# An antibody Fv against a Kyanoviridae virion structural protein

The binder covers a patch of loops and strands on a virion structural protein from Kyanoviridae. The surface is largely polar, rich in threonine, serine and asparagine, and includes one lysine and one glutamate.

Target sequence: MAITPLNVFRTIRHQVTTSTVGVYTAPANVASIVLGAYAANVSTGIATVTASHYRGTDGLGEIAVVNNIKIPTNDTLSMIDGKLILETDDEFRISASADSTVELTLNILETAKQ

Starting heavy-chain and light-chain variable domains: VH: EVQLQQSGPELVQPGASVKISCKTSGYTITKYAIHWVKQSHGKSLEWIGGINPRNNRISYKQSFKDKATLTVDKSSSTAYMELNSLTSEDSAVYYCATETSDYWGQGTLVTVSA VL: DILLTQSPAILSVSPGERVSFSCRASQSVEDLLHWFQQRINGSPRLLIEYASNLASGIPSRFSGSGSGTDFTLTINSVESEDIADYYCQQRKEMPWTFGSGTKLEIK

Positions are numbered sequentially along each chain, not by an antibody convention. In the starting design, the heavy chain meets the target loop from V42 to I46, along with T73, N74, S100 and E103. The light chain meets target G45, I46, N68 and K70.

All structures and binding outcomes here are computed predictions, and none comes from an experiment. Each trial alters the template, the best design so far, and is compared with it.

## Trial 1

The change is R to G at heavy-chain position 57. The arginine rests against target V42, hydrogen-bonds to the S100 backbone and forms a salt bridge with E103. If glycine is introduced, the predicted verdict for binding is severe impairment. No reliable bound arrangement emerges, probably because all these contacts go with the side chain. The starting design remains the template.

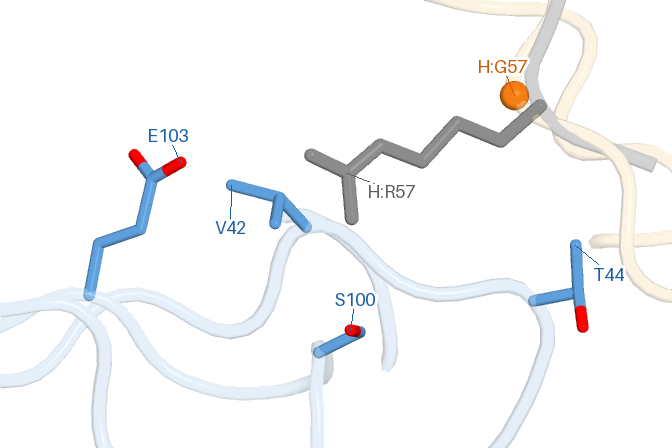
R to G at heavy-chain position 57 near target V42, S100 and E103, with the old side chain gray, the new orange and target residues blue. Throughout, dashed lines are the polar contacts of just the one model drawn; the text follows the consensus of the predictions, so the two can differ.

## Trial 2

Two heavy-chain changes come together: R to T at position 57, the partner of target V42, S100 and E103, and I to N at position 58, which grazes target T44. With both, predicted binding comes out far weaker than for the template. The placement of the antibody becomes uncertain. Threonine lacks arginine's reach and charge, though the second change may also contribute.

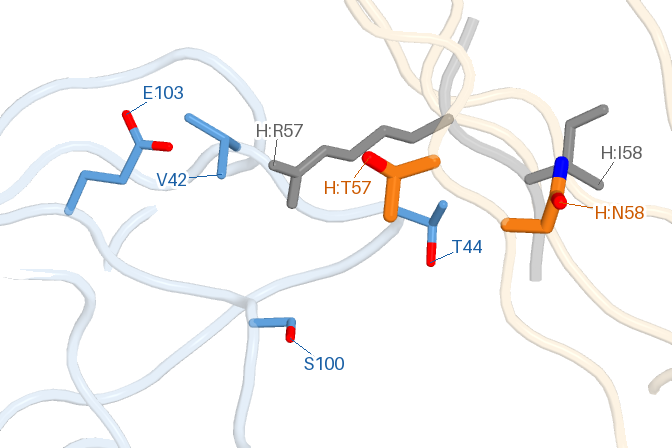
R to T at heavy-chain position 57 and I to N at 58, near target V42, T44, S100 and E103.

## Trial 3

The change is R to K at heavy-chain position 54, which lies against target N74. The expectation is that lysine leaves binding about unchanged. It rests on the same asparagine, suggesting that one long, basic side chain can stand in for the other. The template keeps arginine.

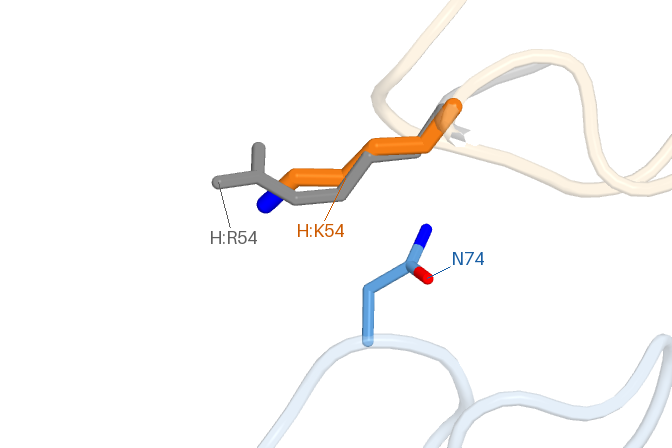
R to K at heavy-chain position 54, beside target N74.

## Trial 4

The change is G to S at heavy-chain position 50, where glycine just brushes target T44. Here serine sharply lowers predicted binding. The complex has no well-defined arrangement, perhaps because even a small side chain crowds the space beside that threonine.

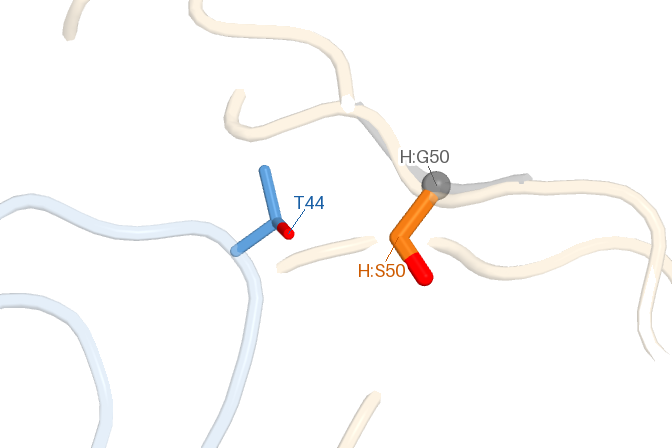
G to S at heavy-chain position 50, beside target T44.

## Trial 5

The change is D to F at light-chain position 31, whose aspartate forms a salt bridge with target K70. If phenylalanine is introduced, the computed verdict is a large impairment. No dependable binding geometry is found. The likely cost is replacing the lysine's charged partner with a bulky, nonpolar ring.

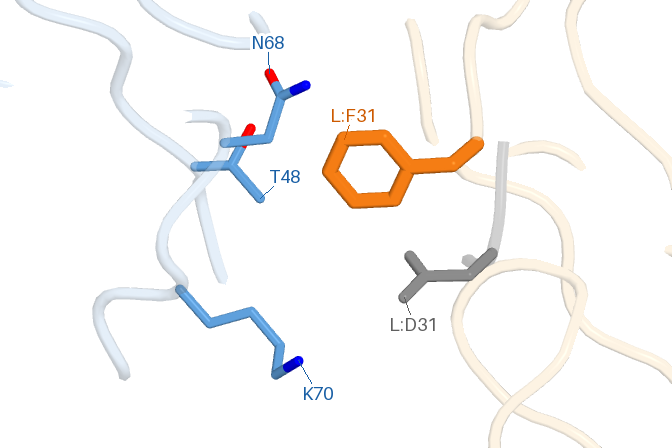
D to F at light-chain position 31, near target T48, N68 and K70.

## Trial 6

The change is R to Q at light-chain position 91, where arginine has no consistent contact with the target. With glutamine, predicted binding comes out stronger, and this variant becomes the template.

The glutamine only grazes target I46, while light-chain M94 gains a contact with target T44. A shorter, neutral residue may let this light-chain loop settle against the target, so the benefit could be mostly indirect.

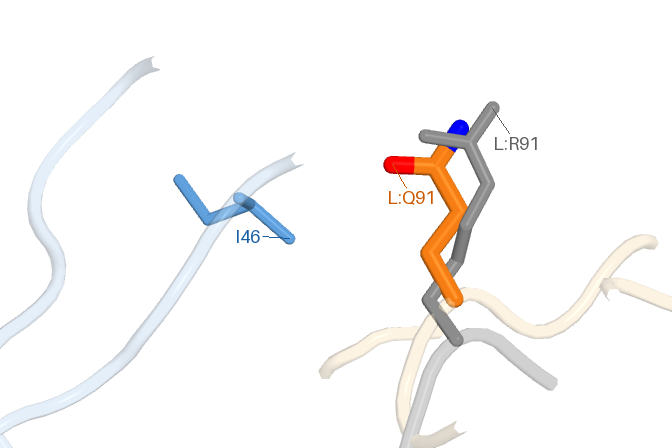
R to Q at light-chain position 91, beside target I46.

## Trial 7

The change is R to D at heavy-chain position 57, which contacts target V42, S100 and E103. The prediction is that aspartate greatly weakens binding. The antibody cannot be placed with confidence. Repulsion from target E103 is plausible, but glycine also fares badly, so losing arginine's contacts may be explanation enough.

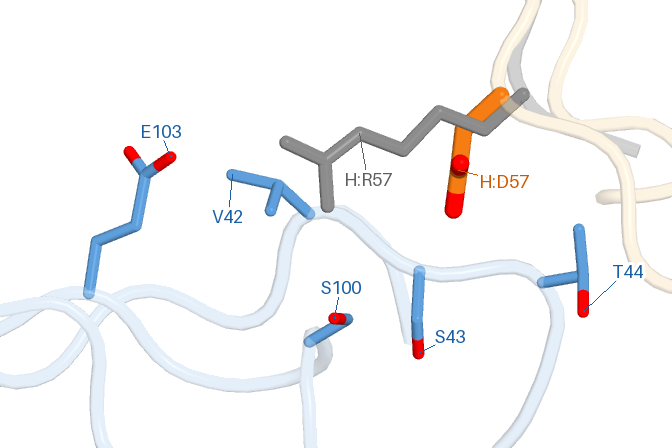
R to D at heavy-chain position 57, near target V42, S100 and E103.

## Trial 8

This trial combines N to G at heavy-chain position 52 with Y to K at light-chain position 50. The asparagine hydrogen-bonds to target N74 and the backbone of V42 and S43, and the tyrosine lies against target K70. Here the pair greatly lowers modelled binding. No clear bound arrangement remains. Lost hydrogen bonds or two neighboring lysines could be responsible, and this trial cannot separate them.

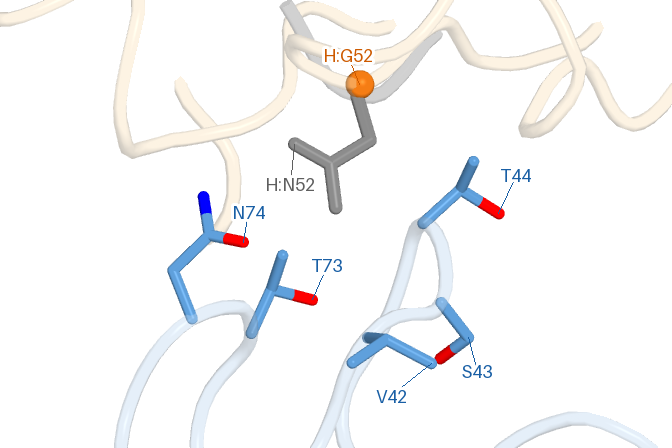
N to G at heavy-chain position 52, overlaid on the template's pose near target V42, S43 and N74.

## Trial 9

The change is R to S at heavy-chain position 54, which rests on target N74. If serine is introduced, the predicted verdict is essentially no change. A hydrogen bond to the same asparagine replaces the packing contact, so neither length nor positive charge seems necessary here. The template stays as it is.

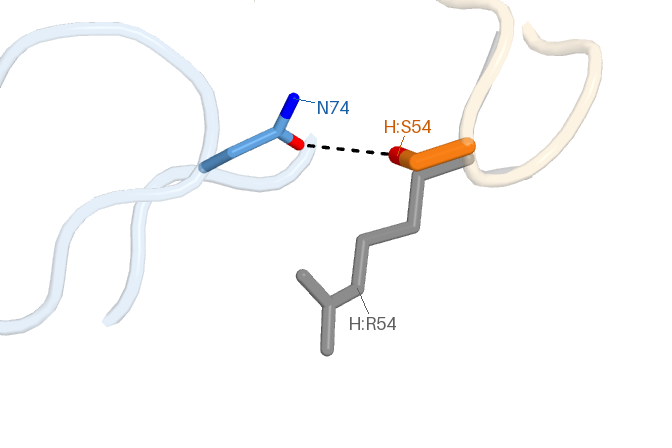
R to S at heavy-chain position 54, beside target N74.

## Trial 10

The change is N to G at heavy-chain position 52 alone, the hydrogen-bond partner of target V42, S43 and N74. With glycine, computed binding comes out far weaker than for the template. The complex is again poorly defined, suggesting that the amide helps hold two target segments against the antibody. This change alone could account for the loss in trial 8, leaving the effect of that trial's lysine unknown.

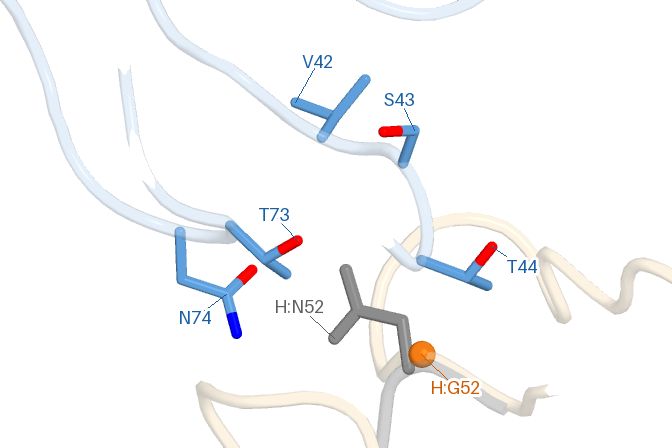
N to G at heavy-chain position 52, overlaid on the template's pose near target V42, S43 and N74.

## Trial 11

The changes are R to K at heavy-chain position 54, against target N74, and L to I at light-chain position 32, against target K70. The expectation is that together they strengthen binding, and both enter the template.

Each new residue keeps its predecessor's partner, so the contacts do not explain the gain. Lysine alone makes little difference in trial 3, which hints at isoleucine's different branching. That comparison uses an earlier template, however, and a joint effect remains possible.

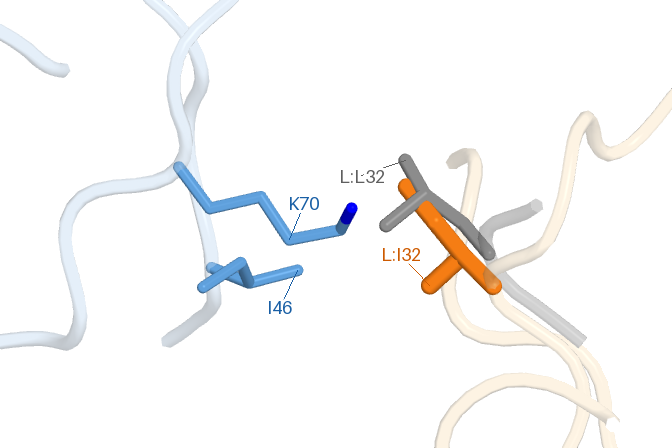
L to I at light-chain position 32, near target I46 and K70.

## Trial 12

The change is G to T at heavy-chain position 50, in faint contact with target T44. Here threonine steeply lowers predicted binding. As with serine, no trustworthy placement results. Both outcomes suggest too little room for a side chain, although a need for glycine's backbone flexibility would also fit.

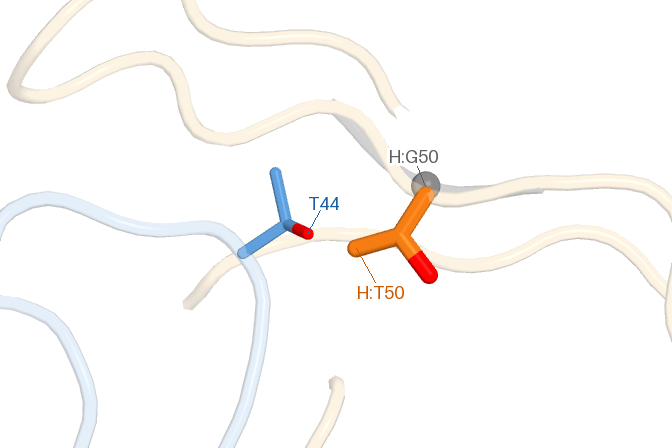
G to T at heavy-chain position 50, overlaid on the template's pose beside target T44.

## Trial 13

The change is M to F at light-chain position 94, where methionine sits against target T44. If phenylalanine is introduced, the modelled verdict is impairment. The ring only skims target T44 and G45. A flexible methionine probably follows this loop more closely than a rigid ring can, and the template retains it.

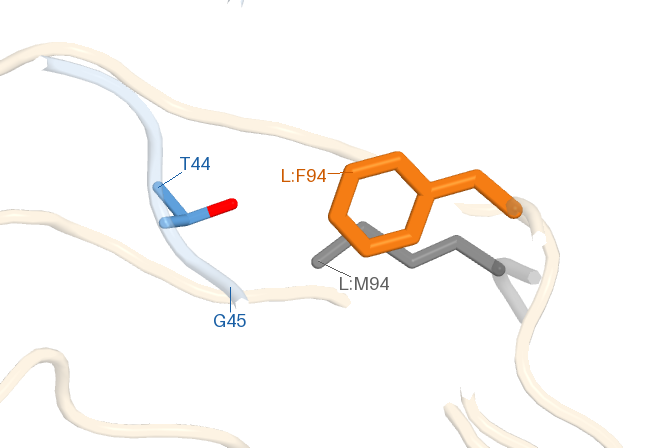
M to F at light-chain position 94, near target T44 and G45.

## Trial 14

This trial pairs R to Y at heavy-chain position 57 with D to S at light-chain position 31. The old residues form salt bridges with target E103 and K70, respectively, and the arginine also contacts target V42 and S100. With these changes, predicted binding comes out much weaker. The bound geometry is unresolved. Removing both charge pairs is a likely cause, though the share of each is unknown.

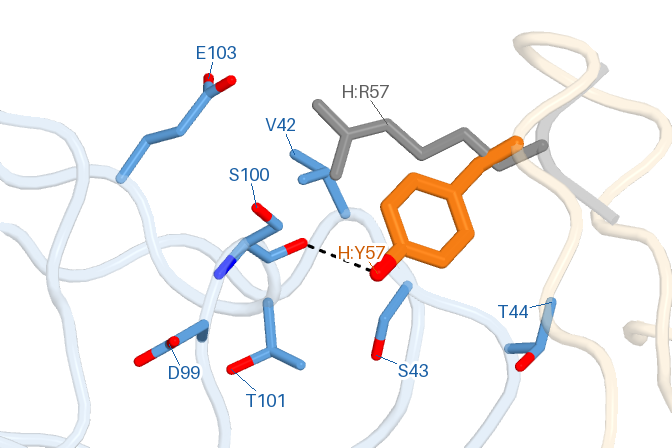
R to Y at heavy-chain position 57, near target V42, S100 and E103.

## Trial 15

The change is E to D at heavy-chain position 99. The glutamate lies against target G45 and T73 and hydrogen-bonds to both the side chain and backbone of T73. The prediction is that aspartate strengthens binding, and it joins the template.

Only a hydrogen bond to target T73 remains, so the contacts alone do not account for the improvement. The shorter side chain may place its carboxylate with less strain or less loss of freedom.

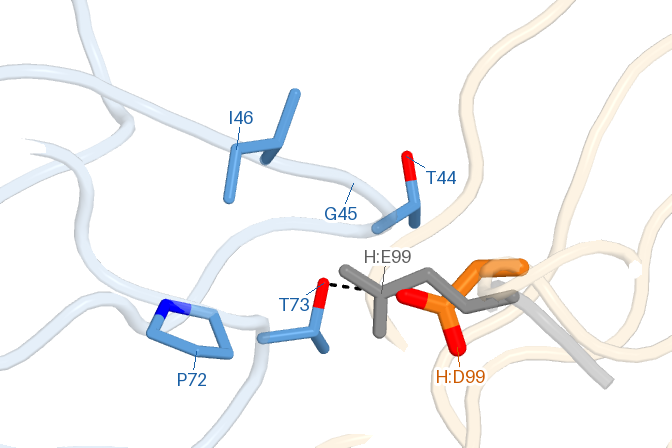
E to D at heavy-chain position 99, near target G45, I46 and T73.

## Trial 16

The change is A to N at heavy-chain position 33, where alanine nestles against target T44. Here asparagine lowers computed binding by a wide margin. No convincing complex emerges, probably because a larger, polar group fits poorly in a space suited to a methyl.

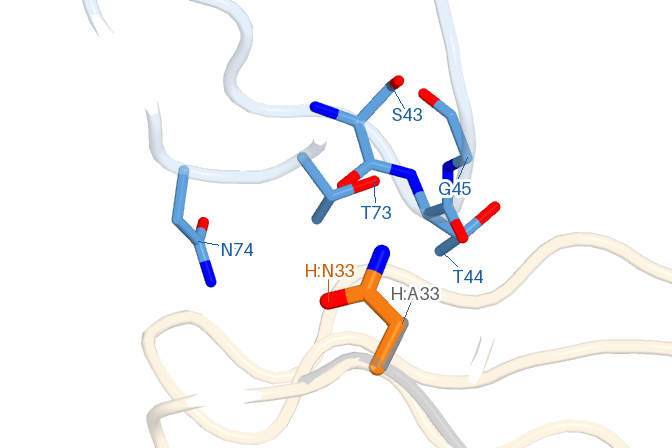
A to N at heavy-chain position 33, overlaid on the template's pose near target T44, T73 and N74.

## Trial 17

The change is D to S at light-chain position 31 alone, the salt-bridge partner of target K70. If serine is introduced, the predicted verdict is impairment. Serine hardly reaches the lysine and cannot balance its charge, which probably explains the loss. The drop is milder than in trial 14, suggesting that replacing the arginine adds to the damage there, although the templates differ.

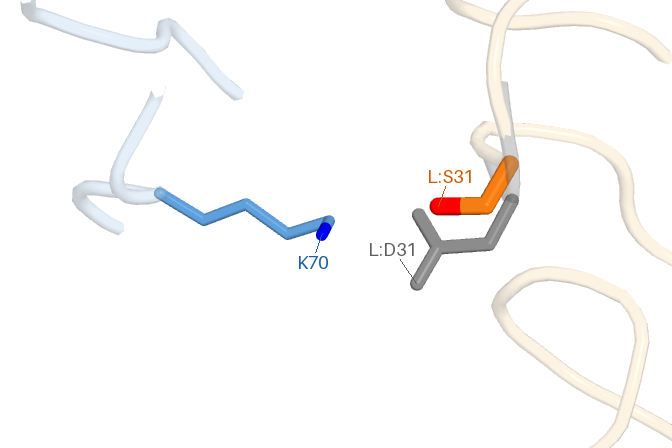
D to S at light-chain position 31, beside target K70.

## Trial 18

The change is Y to R at light-chain position 50, where tyrosine rests against target K70. With arginine, modelled binding comes out far weaker than for the template. Only a glancing contact with the lysine remains. The change probably removes a useful aromatic surface while bringing like charges together.

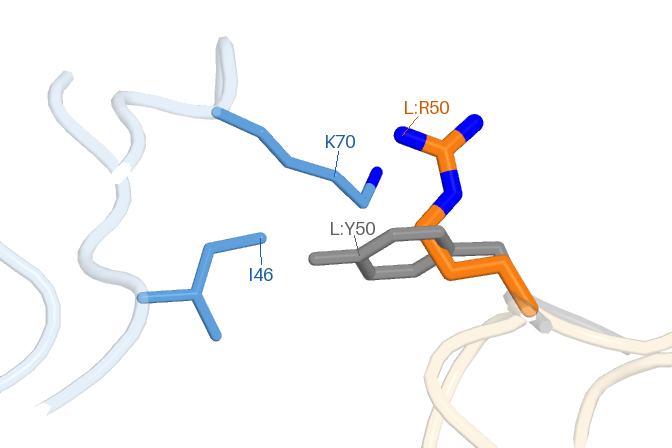
Y to R at light-chain position 50, near target I46 and K70.

## The final design

The best design is the template established in trial 15. It carries R to K at position 54 and E to D at position 99 in the heavy chain, with L to I at position 32 and R to Q at position 91 in the light chain. Its predicted binding is far better than that of the starting design, and its interface is modelled with confidence.

Final sequences: VH: EVQLQQSGPELVQPGASVKISCKTSGYTITKYAIHWVKQSHGKSLEWIGGINPKNNRISYKQSFKDKATLTVDKSSSTAYMELNSLTSEDSAVYYCATDTSDYWGQGTLVTVSA VL: DILLTQSPAILSVSPGERVSFSCRASQSVEDILHWFQQRINGSPRLLIEYASNLASGIPSRFSGSGSGTDFTLTINSVESEDIADYYCQQQKEMPWTFGSGTKLEIK

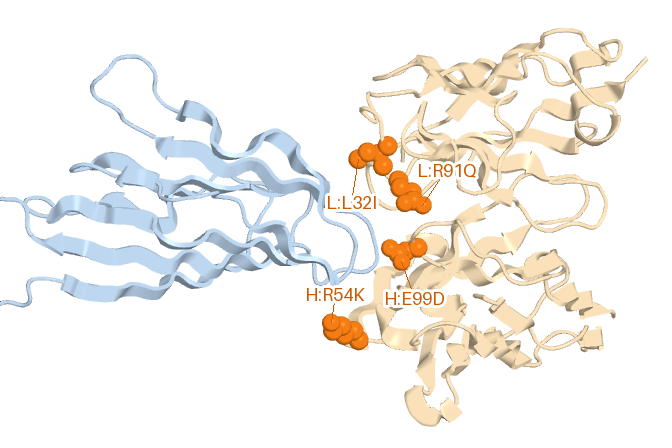
The whole final complex, with the target pale blue, the binder pale orange and side chains that differ from the start as orange spheres.

## What this target wants from a binder

The predictions favor an opposite charge for each of two target residues: heavy-chain R57 for E103 and light-chain D31 for K70. They also favor flanking that lysine with aromatic light-chain Y50 and aliphatic light-chain I32.

Around target T44, they favor small residues, heavy-chain A33 and G50, together with flexible light-chain M94. Heavy-chain N52 supplies an amide that links the target loop's backbone to N74. Aspartate is preferred to glutamate at heavy-chain position 99, facing target T73, and glutamine to arginine at light-chain position 91. Heavy-chain position 54 is tolerant, accepting arginine, lysine or serine. Heavy-chain T30, H35, N55 and S59 and light-chain E30 and W96 also make contacts, but no trial tests them.

The predictions argue against breaking either salt bridge, removing the amide of heavy-chain N52, adding bulk around target T44, or replacing the tyrosine beside target K70 with a positively charged residue.